# Engineering a minibinder against peroxiredoxin

The target was a peroxiredoxin, a member of a family of enzymes that reduce peroxides.

Target sequence: MVSNGDTAPTFSATVGTSDHEPFELDEHLGDGPVVLAFFPGAFTPPCTNEMVALQDHREEFQDAGATLLGVSADSAFSLGAFREEYDIEFDLVSDMSREAIQAYDLEIDIEELGLYGIANRAVYVLDEDGTVVYDWVADDPTNEPEYDAVLESVES

Starting minibinder, 93 residues: GEEVSEEDLEEVEEEKEKLFEFIDKLREFGEENLKNEKVREKFLRFLEKMEKEIEEMAAQLGEKYSAEQVLLNFPQFRAEALSYLIYALEKDQ

A model of the two together, with the target as the first chain:
Amino acid sequence: MVSNGDTAPTFSATVGTSDHEPFELDEHLGDGPVVLAFFPGAFTPPCTNEMVALQDHREEFQDAGATLLGVSADSAFSLGAFREEYDIEFDLVSDMSREAIQAYDLEIDIEELGLYGIANRAVYVLDEDGTVVYDWVADDPTNEPEYDAVLESVES
Amino acid sequence: GEEVSEEDLEEVEEEKEKLFEFIDKLREFGEENLKNEKVREKFLRFLEKMEKEIEEMAAQLGEKYSAEQVLLNFPQFRAEALSYLIYALEKDQ
Repeated sequence: MVSNGDTAPTFSATVGTSDHEPFELDEHLGDGPVVLAFFPGAFTPPCTNEMVALQDHREEFQDAGATLLGVSADSAFSLGAFREEYDIEFDLVSDMSREAIQAYDLEIDIEELGLYGIANRAVYVLDEDGTVVYDWVADDPTNEPEYDAVLESVES
Repeated sequence: GEEVSEEDLEEVEEEKEKLFEFIDKLREFGEENLKNEKVREKFLRFLEKMEKEIEEMAAQLGEKYSAEQVLLNFPQFRAEALSYLIYALEKDQ
């Protein structure tokens, strides 16, 4: 639904820390590109692999002036713990209301696990004006994005 | 806030009780089966804080969250607790 060239939907959520600070996407626009990495669930191997891979590239994203944000339906507490256990230095965003997940049309269900309305795996890169300049949505939520392609999109 | 029916309140309470019973079972399992003291303490603290998160969400029923949203997220908390236990068992080496 949301694709390259669109104005990115804005949303409110919670920063993934024990303090439950409010998160507003609009407050992160205007100081370089923003990478939104949506993922199904913390502490699962595909999601751990993706967040660690983004962390491994963090200096390259920082050099390009980009802000990295991971987004999932996990509780803010759980995301805080996930961030600490895997030494993730960028912010993770808790979308328990599903506002962001729904706005980006990323809802999936894993009925076998009783999980509903969780995020499909996707990556969006937003420019300073909030325009989408890169989009990738997984055909299968276990697929990982092409990290070099994401990096190229923030460096251009 | 949002108007919440008596039926919704009963369902939320019922499902919250089931979730806490599940967490109690995980706590007992962790106390008996996690051998590394530091790993065990982190696991038990994770569950304690999760119980606070669940109560805080339930307390916002009719305010920040509808009954549907609260009920949607109880299985989410269950999955988070299980995922952390699996992680803790791996670290318990």

The site on the target combined loop residues, including His20, Phe43, Asp74, Ser75 and Met96 to Arg98, with helical Phe77 and Glu85 and the strand residues Leu115 and Tyr116. The binder met it with its second and third helices. All structures and outcomes here were computed, and binding was never measured.

## 1. N73D

N73D was expected to weaken the complex. Asn73, on binder helix 3, had hydrogen-bonded to target Arg98 and the backbone of target Met96. Aspartate still touched Met96 but lost these bonds, and neighboring contacts fell away too. An amide can donate a hydrogen bond whereas a carboxylate cannot, which probably contributed.

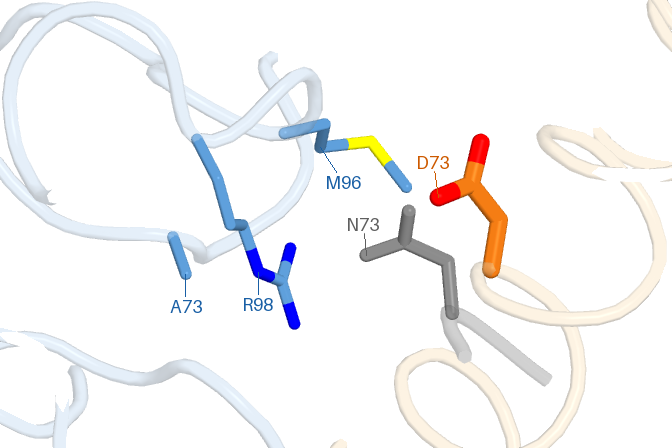
N73D beside target Ala73, Met96 and Arg98, with the old side chain gray, the new one orange and target residues blue. In every panel, a dashed line is a polar contact in that particular model; the description keeps to bonds found in a majority of the models.

## 2. K42N

In the calculations, K42N left binding about unchanged. Lys42, on binder helix 2, had formed a salt bridge with target Glu85, while the shorter, neutral asparagine made no lasting contact. The bridge apparently added little, as is common for charge pairs exposed to water.

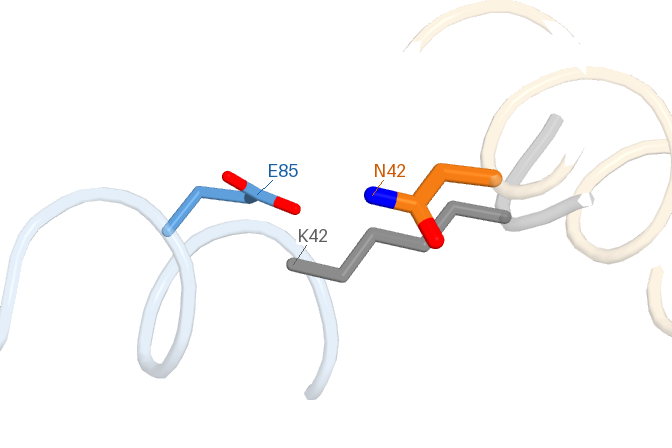
K42N and target Glu85.

## 3. Y84N

Following Y84N, the target was predicted to be bound less well than by the starting design. Tyr84, on binder helix 3, had rested against target Phe43, which asparagine only grazed. A small polar group was presumably a poor substitute for an aromatic ring here.

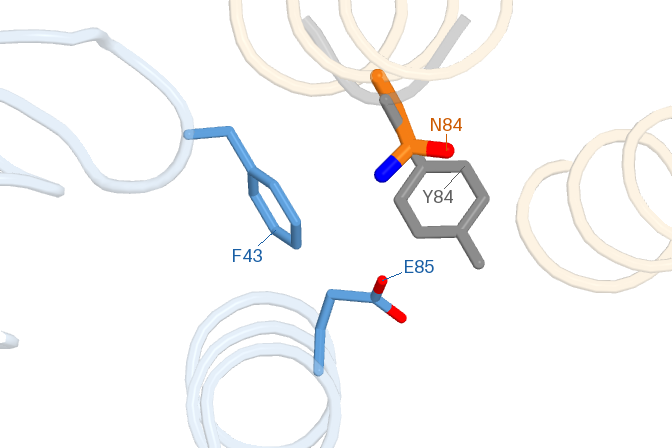
Y84N with target Phe43 and Glu85.

## 4. F46I, N73L and E80L

The F46I, N73L and E80L variant performed far worse in the model than the starting design. It could not be placed reliably on the target, so its contacts were unknown. Originally, binder Phe46 on helix 2 had lain against target Phe77 and Ala81, while binder Glu80 on helix 3 had hydrogen-bonded to target Ser75 and Ser78. Leucine side chains could replace neither these bonds nor those of binder Asn73, but no single mutation could be blamed.

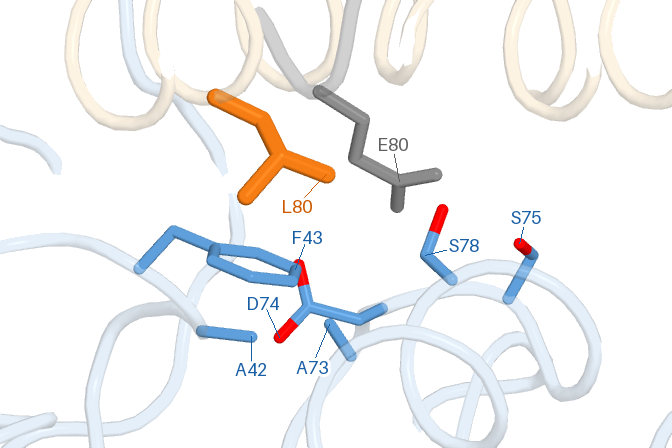
E80L among target Phe43, Asp74, Ser75 and Ser78.

## 5. E80Y

E80Y was expected to give a weaker complex. Binder Glu80 had sat near the like charge of target Asp74, so removing it might have seemed helpful. Tyrosine reached target Ala42 and Phe43 and bonded to the Ser78 backbone, but gave up the hydrogen bonds to Ser75 and the Ser78 side chain. That polar network seemed to be worth more than the new packing and relief from repulsion.

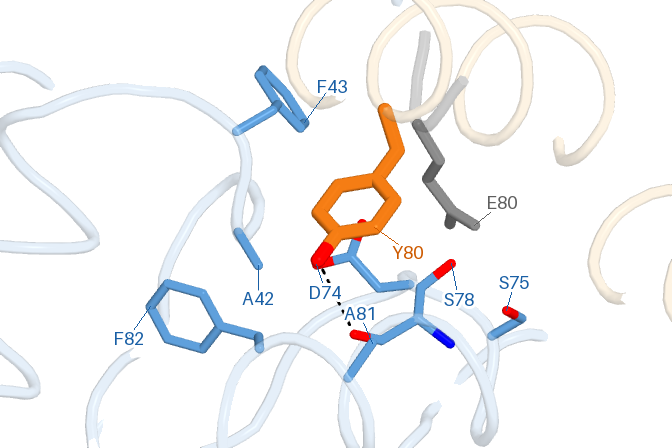
E80Y with target Ala42, Phe43, Asp74, Ser75 and Ser78.

## 6. Y84M

The calculations predicted weaker binding for Y84M. Methionine kept the contact with target Phe43, and binder Glu53 even gained hydrogen bonds around target Ser75, so the contacts alone did not explain the decline. Together with Y84N, the result suggested that Phe43 preferred a flat ring to either a flexible or a small polar side chain.

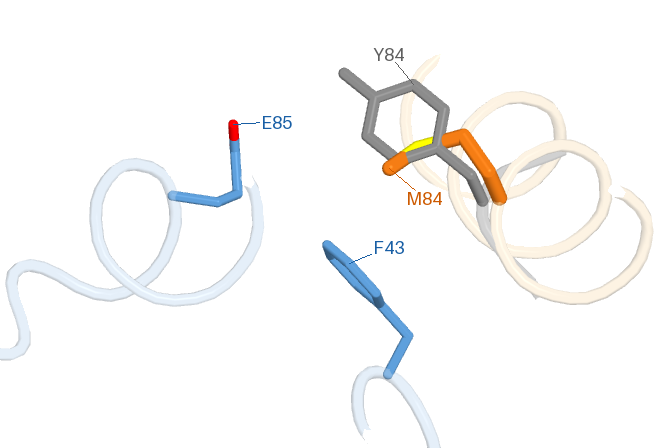
Y84M with target Phe43 and Glu85.

## 7. F46M, K64Y and F77I

After F46M, K64Y and F77I, predicted binding fell far below that of the starting design. Binder Met46 still met target Phe77 and Ala81. Tyr64, in a binder loop, lost the lysine's faint contact with target Thr14, and Ile77, on binder helix 3, kept target Met96 but lost Ser75. These modest changes did not account for so large a drop, and the mutations' effects could not be separated.

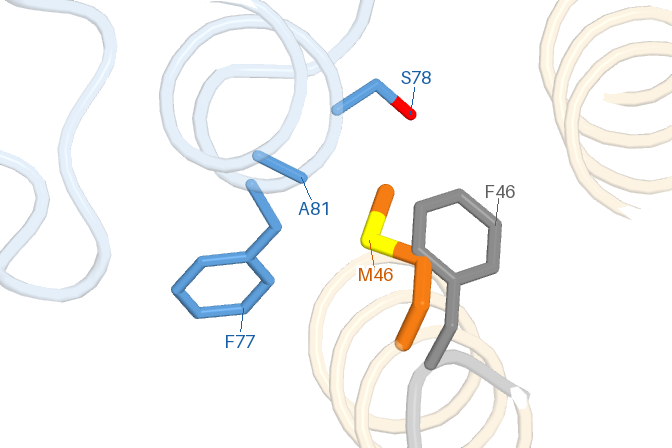
F46M facing target Phe77, Ser78 and Ala81.

## 8. F77A

The F77A variant was predicted to perform on a par with the starting design. Binder Phe77 had covered target Ser75 and Met96, and alanine held on to neither. Meanwhile, binder Glu53 gained hydrogen bonds to target Ser75 and the Ala76 backbone. The ring appeared dispensable, perhaps because the glutamate compensated.

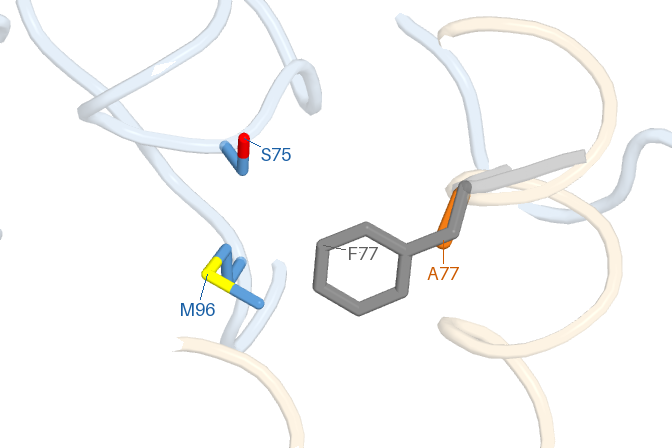
F77A with target Ser75 and Met96.

## 9. Y65E, P75K and Y84D

Y65E, P75K and Y84D together were expected to weaken the complex greatly. No dependable bound structure emerged. Binder Tyr65, in a loop, had only brushed target Met96 and Ser97, as binder Pro75, on helix 3, had brushed Gly114 and Leu115. Placing a charge beside target Phe43 in place of the Tyr84 ring was a plausible cause, given the earlier variants there, but was not tested alone.

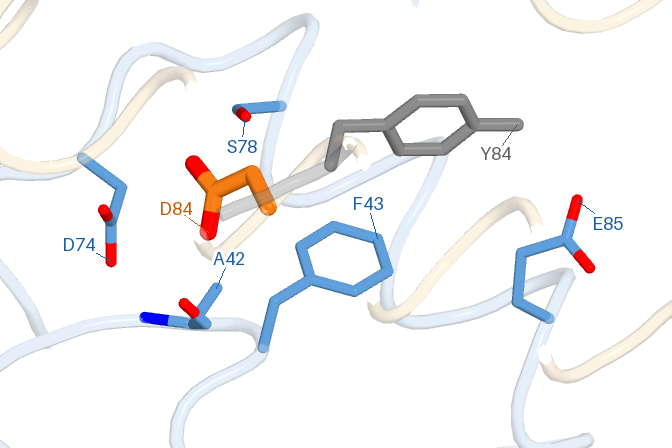
Y84D, with the variant laid onto the earlier design's pose, near target Phe43, Asp74 and Glu85.

## 10. Q69L

In the calculations, Q69L strengthened binding greatly, and this variant became the best design so far. Gln69, on binder helix 3, had hydrogen-bonded to the backbone of target Ser97. Leucine only skimmed Met96 and Ser97, while binder Gln76 gained a hydrogen bond to target Arg98. These contacts hardly explained the size of the gain. Leucine may have stabilized the helix or been easier to shield from water.

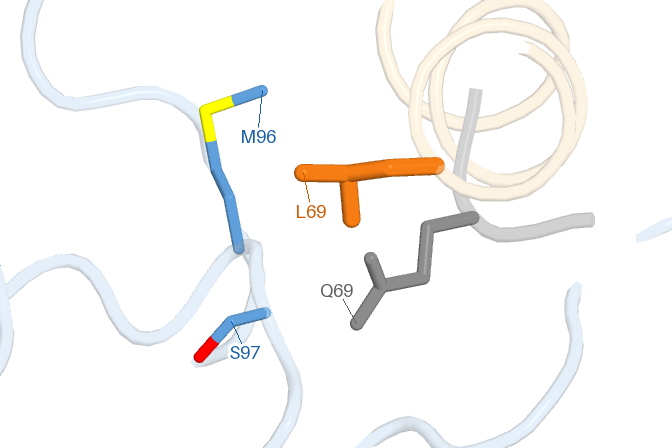
Q69L beside target Met96 and Ser97.

## 11. E56Y, P75Q and S83I

Following E56Y, P75Q and S83I, the target was predicted to be bound better than by the Q69L design, and all three mutations were carried forward with Leu69. On binder helix 2, Tyr56 lay against target His20, where glutamate had made no stable contact. On helix 3, Ile83 nestled against target Phe43, Thr44 and Leu115, a largely nonpolar patch that serine had scarcely reached. Binder Gln75 only grazed target Gly114, although replacing proline may have steadied the helix. Binder Gln76 lost its new bond to Arg98. Added packing probably helped, but the credit belonged to the set.

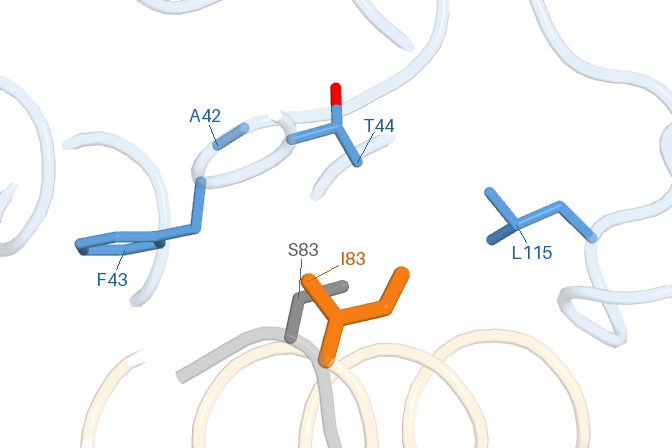
S83I among target Ala42, Phe43, Thr44 and Leu115.

## 12. L72I

The L72I variant performed about as well in the model as the best design so far and was not kept. Leu72, on binder helix 3, had leaned on target Arg98 and Tyr116. Isoleucine, which branches closer to the backbone, made only glancing contact, and binder Ile83 lost target Leu115. This looser fit was apparently tolerated.

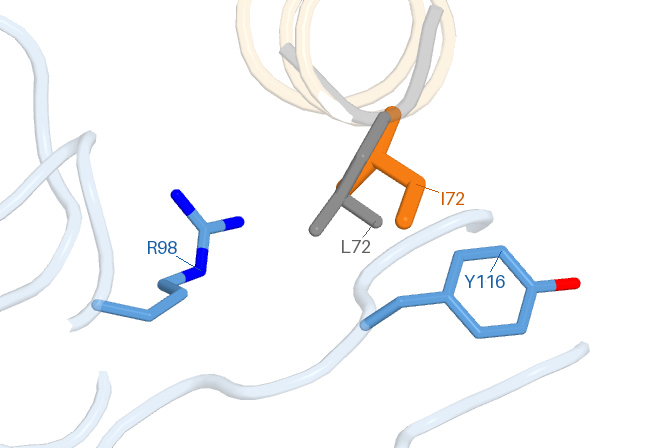
L72I with target Arg98 and Tyr116.

## 13. K49L

K49L was expected to leave the complex about as stable, and it was not adopted. Lysine and leucine at this position on binder helix 2 both touched target Phe77, suggesting that the lysine's hydrocarbon stem mattered more than its charge. Nearby gains and losses, including binder Phe46 leaving that same ring, seemed to balance.

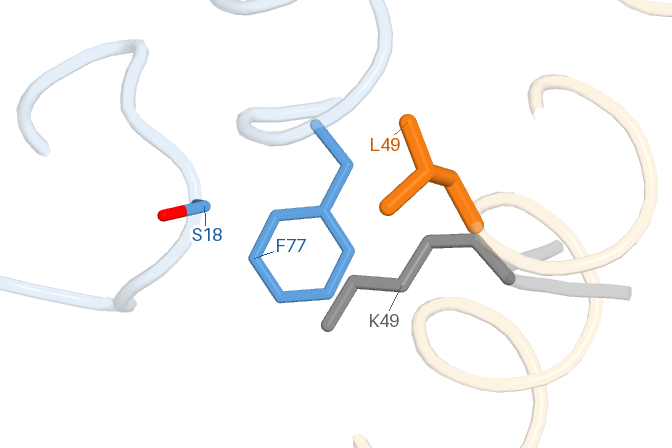
K49L with target Ser18 and Phe77.

## 14. Y87H

The calculations predicted essentially unchanged binding for Y87H, so tyrosine stayed. Tyr87, on binder helix 3, had contacted target Phe43, Glu85 and Tyr86 and hydrogen-bonded to Glu85. Histidine lost that bond and the Tyr86 contact but still lay against Phe43 and Glu85. A smaller ring seemed sufficient.

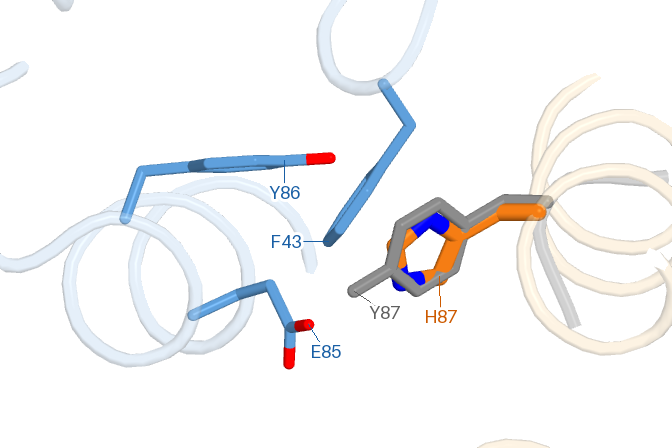
Y87H with target Phe43, Glu85 and Tyr86.

## 15. E6K, E55V and Y87H

After E6K, E55V and Y87H, predicted binding was similar to that of the best design so far, which was retained. Binder positions 6, on helix 1, and 55, on helix 2, had no persistent target contact before or after mutation. Binder His87 again met target Phe43 and Glu85, consistent with its neutral result alone.

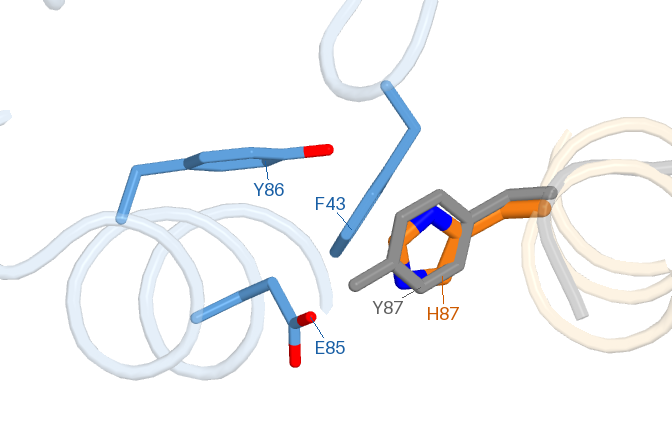
Y87H in the triple variant, with target Phe43, Glu85 and Tyr86.

## 16. N73W, F77E and A79L

The N73W, F77E and A79L variant was predicted to perform far worse than the best design so far. All three mutations lay on binder helix 3. Trp73 kept the bond to the target Met96 backbone but lost the one to Arg98. Binder Glu77 bonded to target Ser75 but gave up contact with target Phe77 and Met96, while binder Leu79 touched target Gly114 and Leu115 as alanine had. Crowding or a poorly solvated charge may have been responsible, though no mutation was isolated.

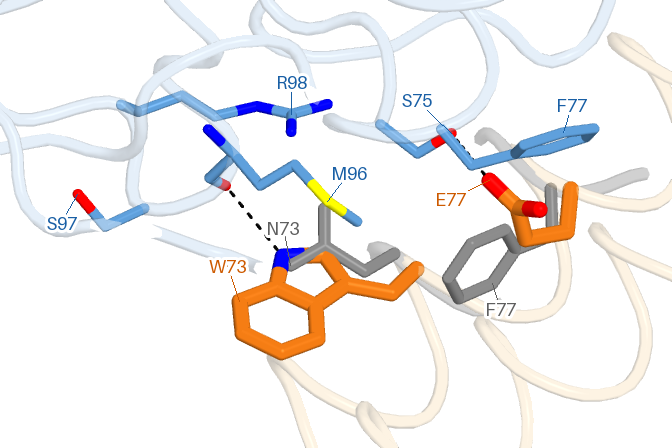
N73W and F77E with target Ser75, Phe77, Met96, Ser97 and Arg98.

## The best design overall

Variant 11, carrying E56Y, Q69L, P75Q and S83I, finished best. Its interface was modelled with confidence, and it was predicted to bind far better than the starting design.

Final sequence: GEEVSEEDLEEVEEEKEKLFEFIDKLREFGEENLKNEKVREKFLRFLEKMEKEIEYMAAQLGEKYSAELVLLNFQQFRAEALIYLIYALEKDQ

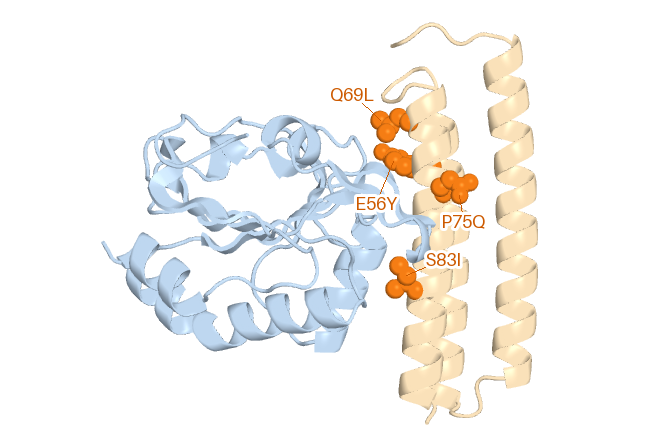
The final complex, with the target pale blue, the binder pale orange and side chains that differ from the start as orange spheres.

## What the target wanted from a binder

The predictions favored a third helix that combined polar anchors with nonpolar packing. Binder Asn73 supplied an amide for target Met96 and Arg98, Glu80 a hydrogen-bond acceptor for target Ser75, and Tyr84 a ring for target Phe43. Leucine at binder position 69 gave the largest predicted gain. Binder Tyr56 against target His20 and Ile83 against target Phe43, Thr44 and Leu115 were favored as a group with Gln75. Binder Phe46 lay against target Phe77 but was never varied alone.

Binder positions 42, 49, 72, 77 and 87 each tolerated the single mutation tried there. The predictions argued against aspartate at binder position 73, tyrosine at 80 and loss of the ring at 84, and against altering several established contacts at once.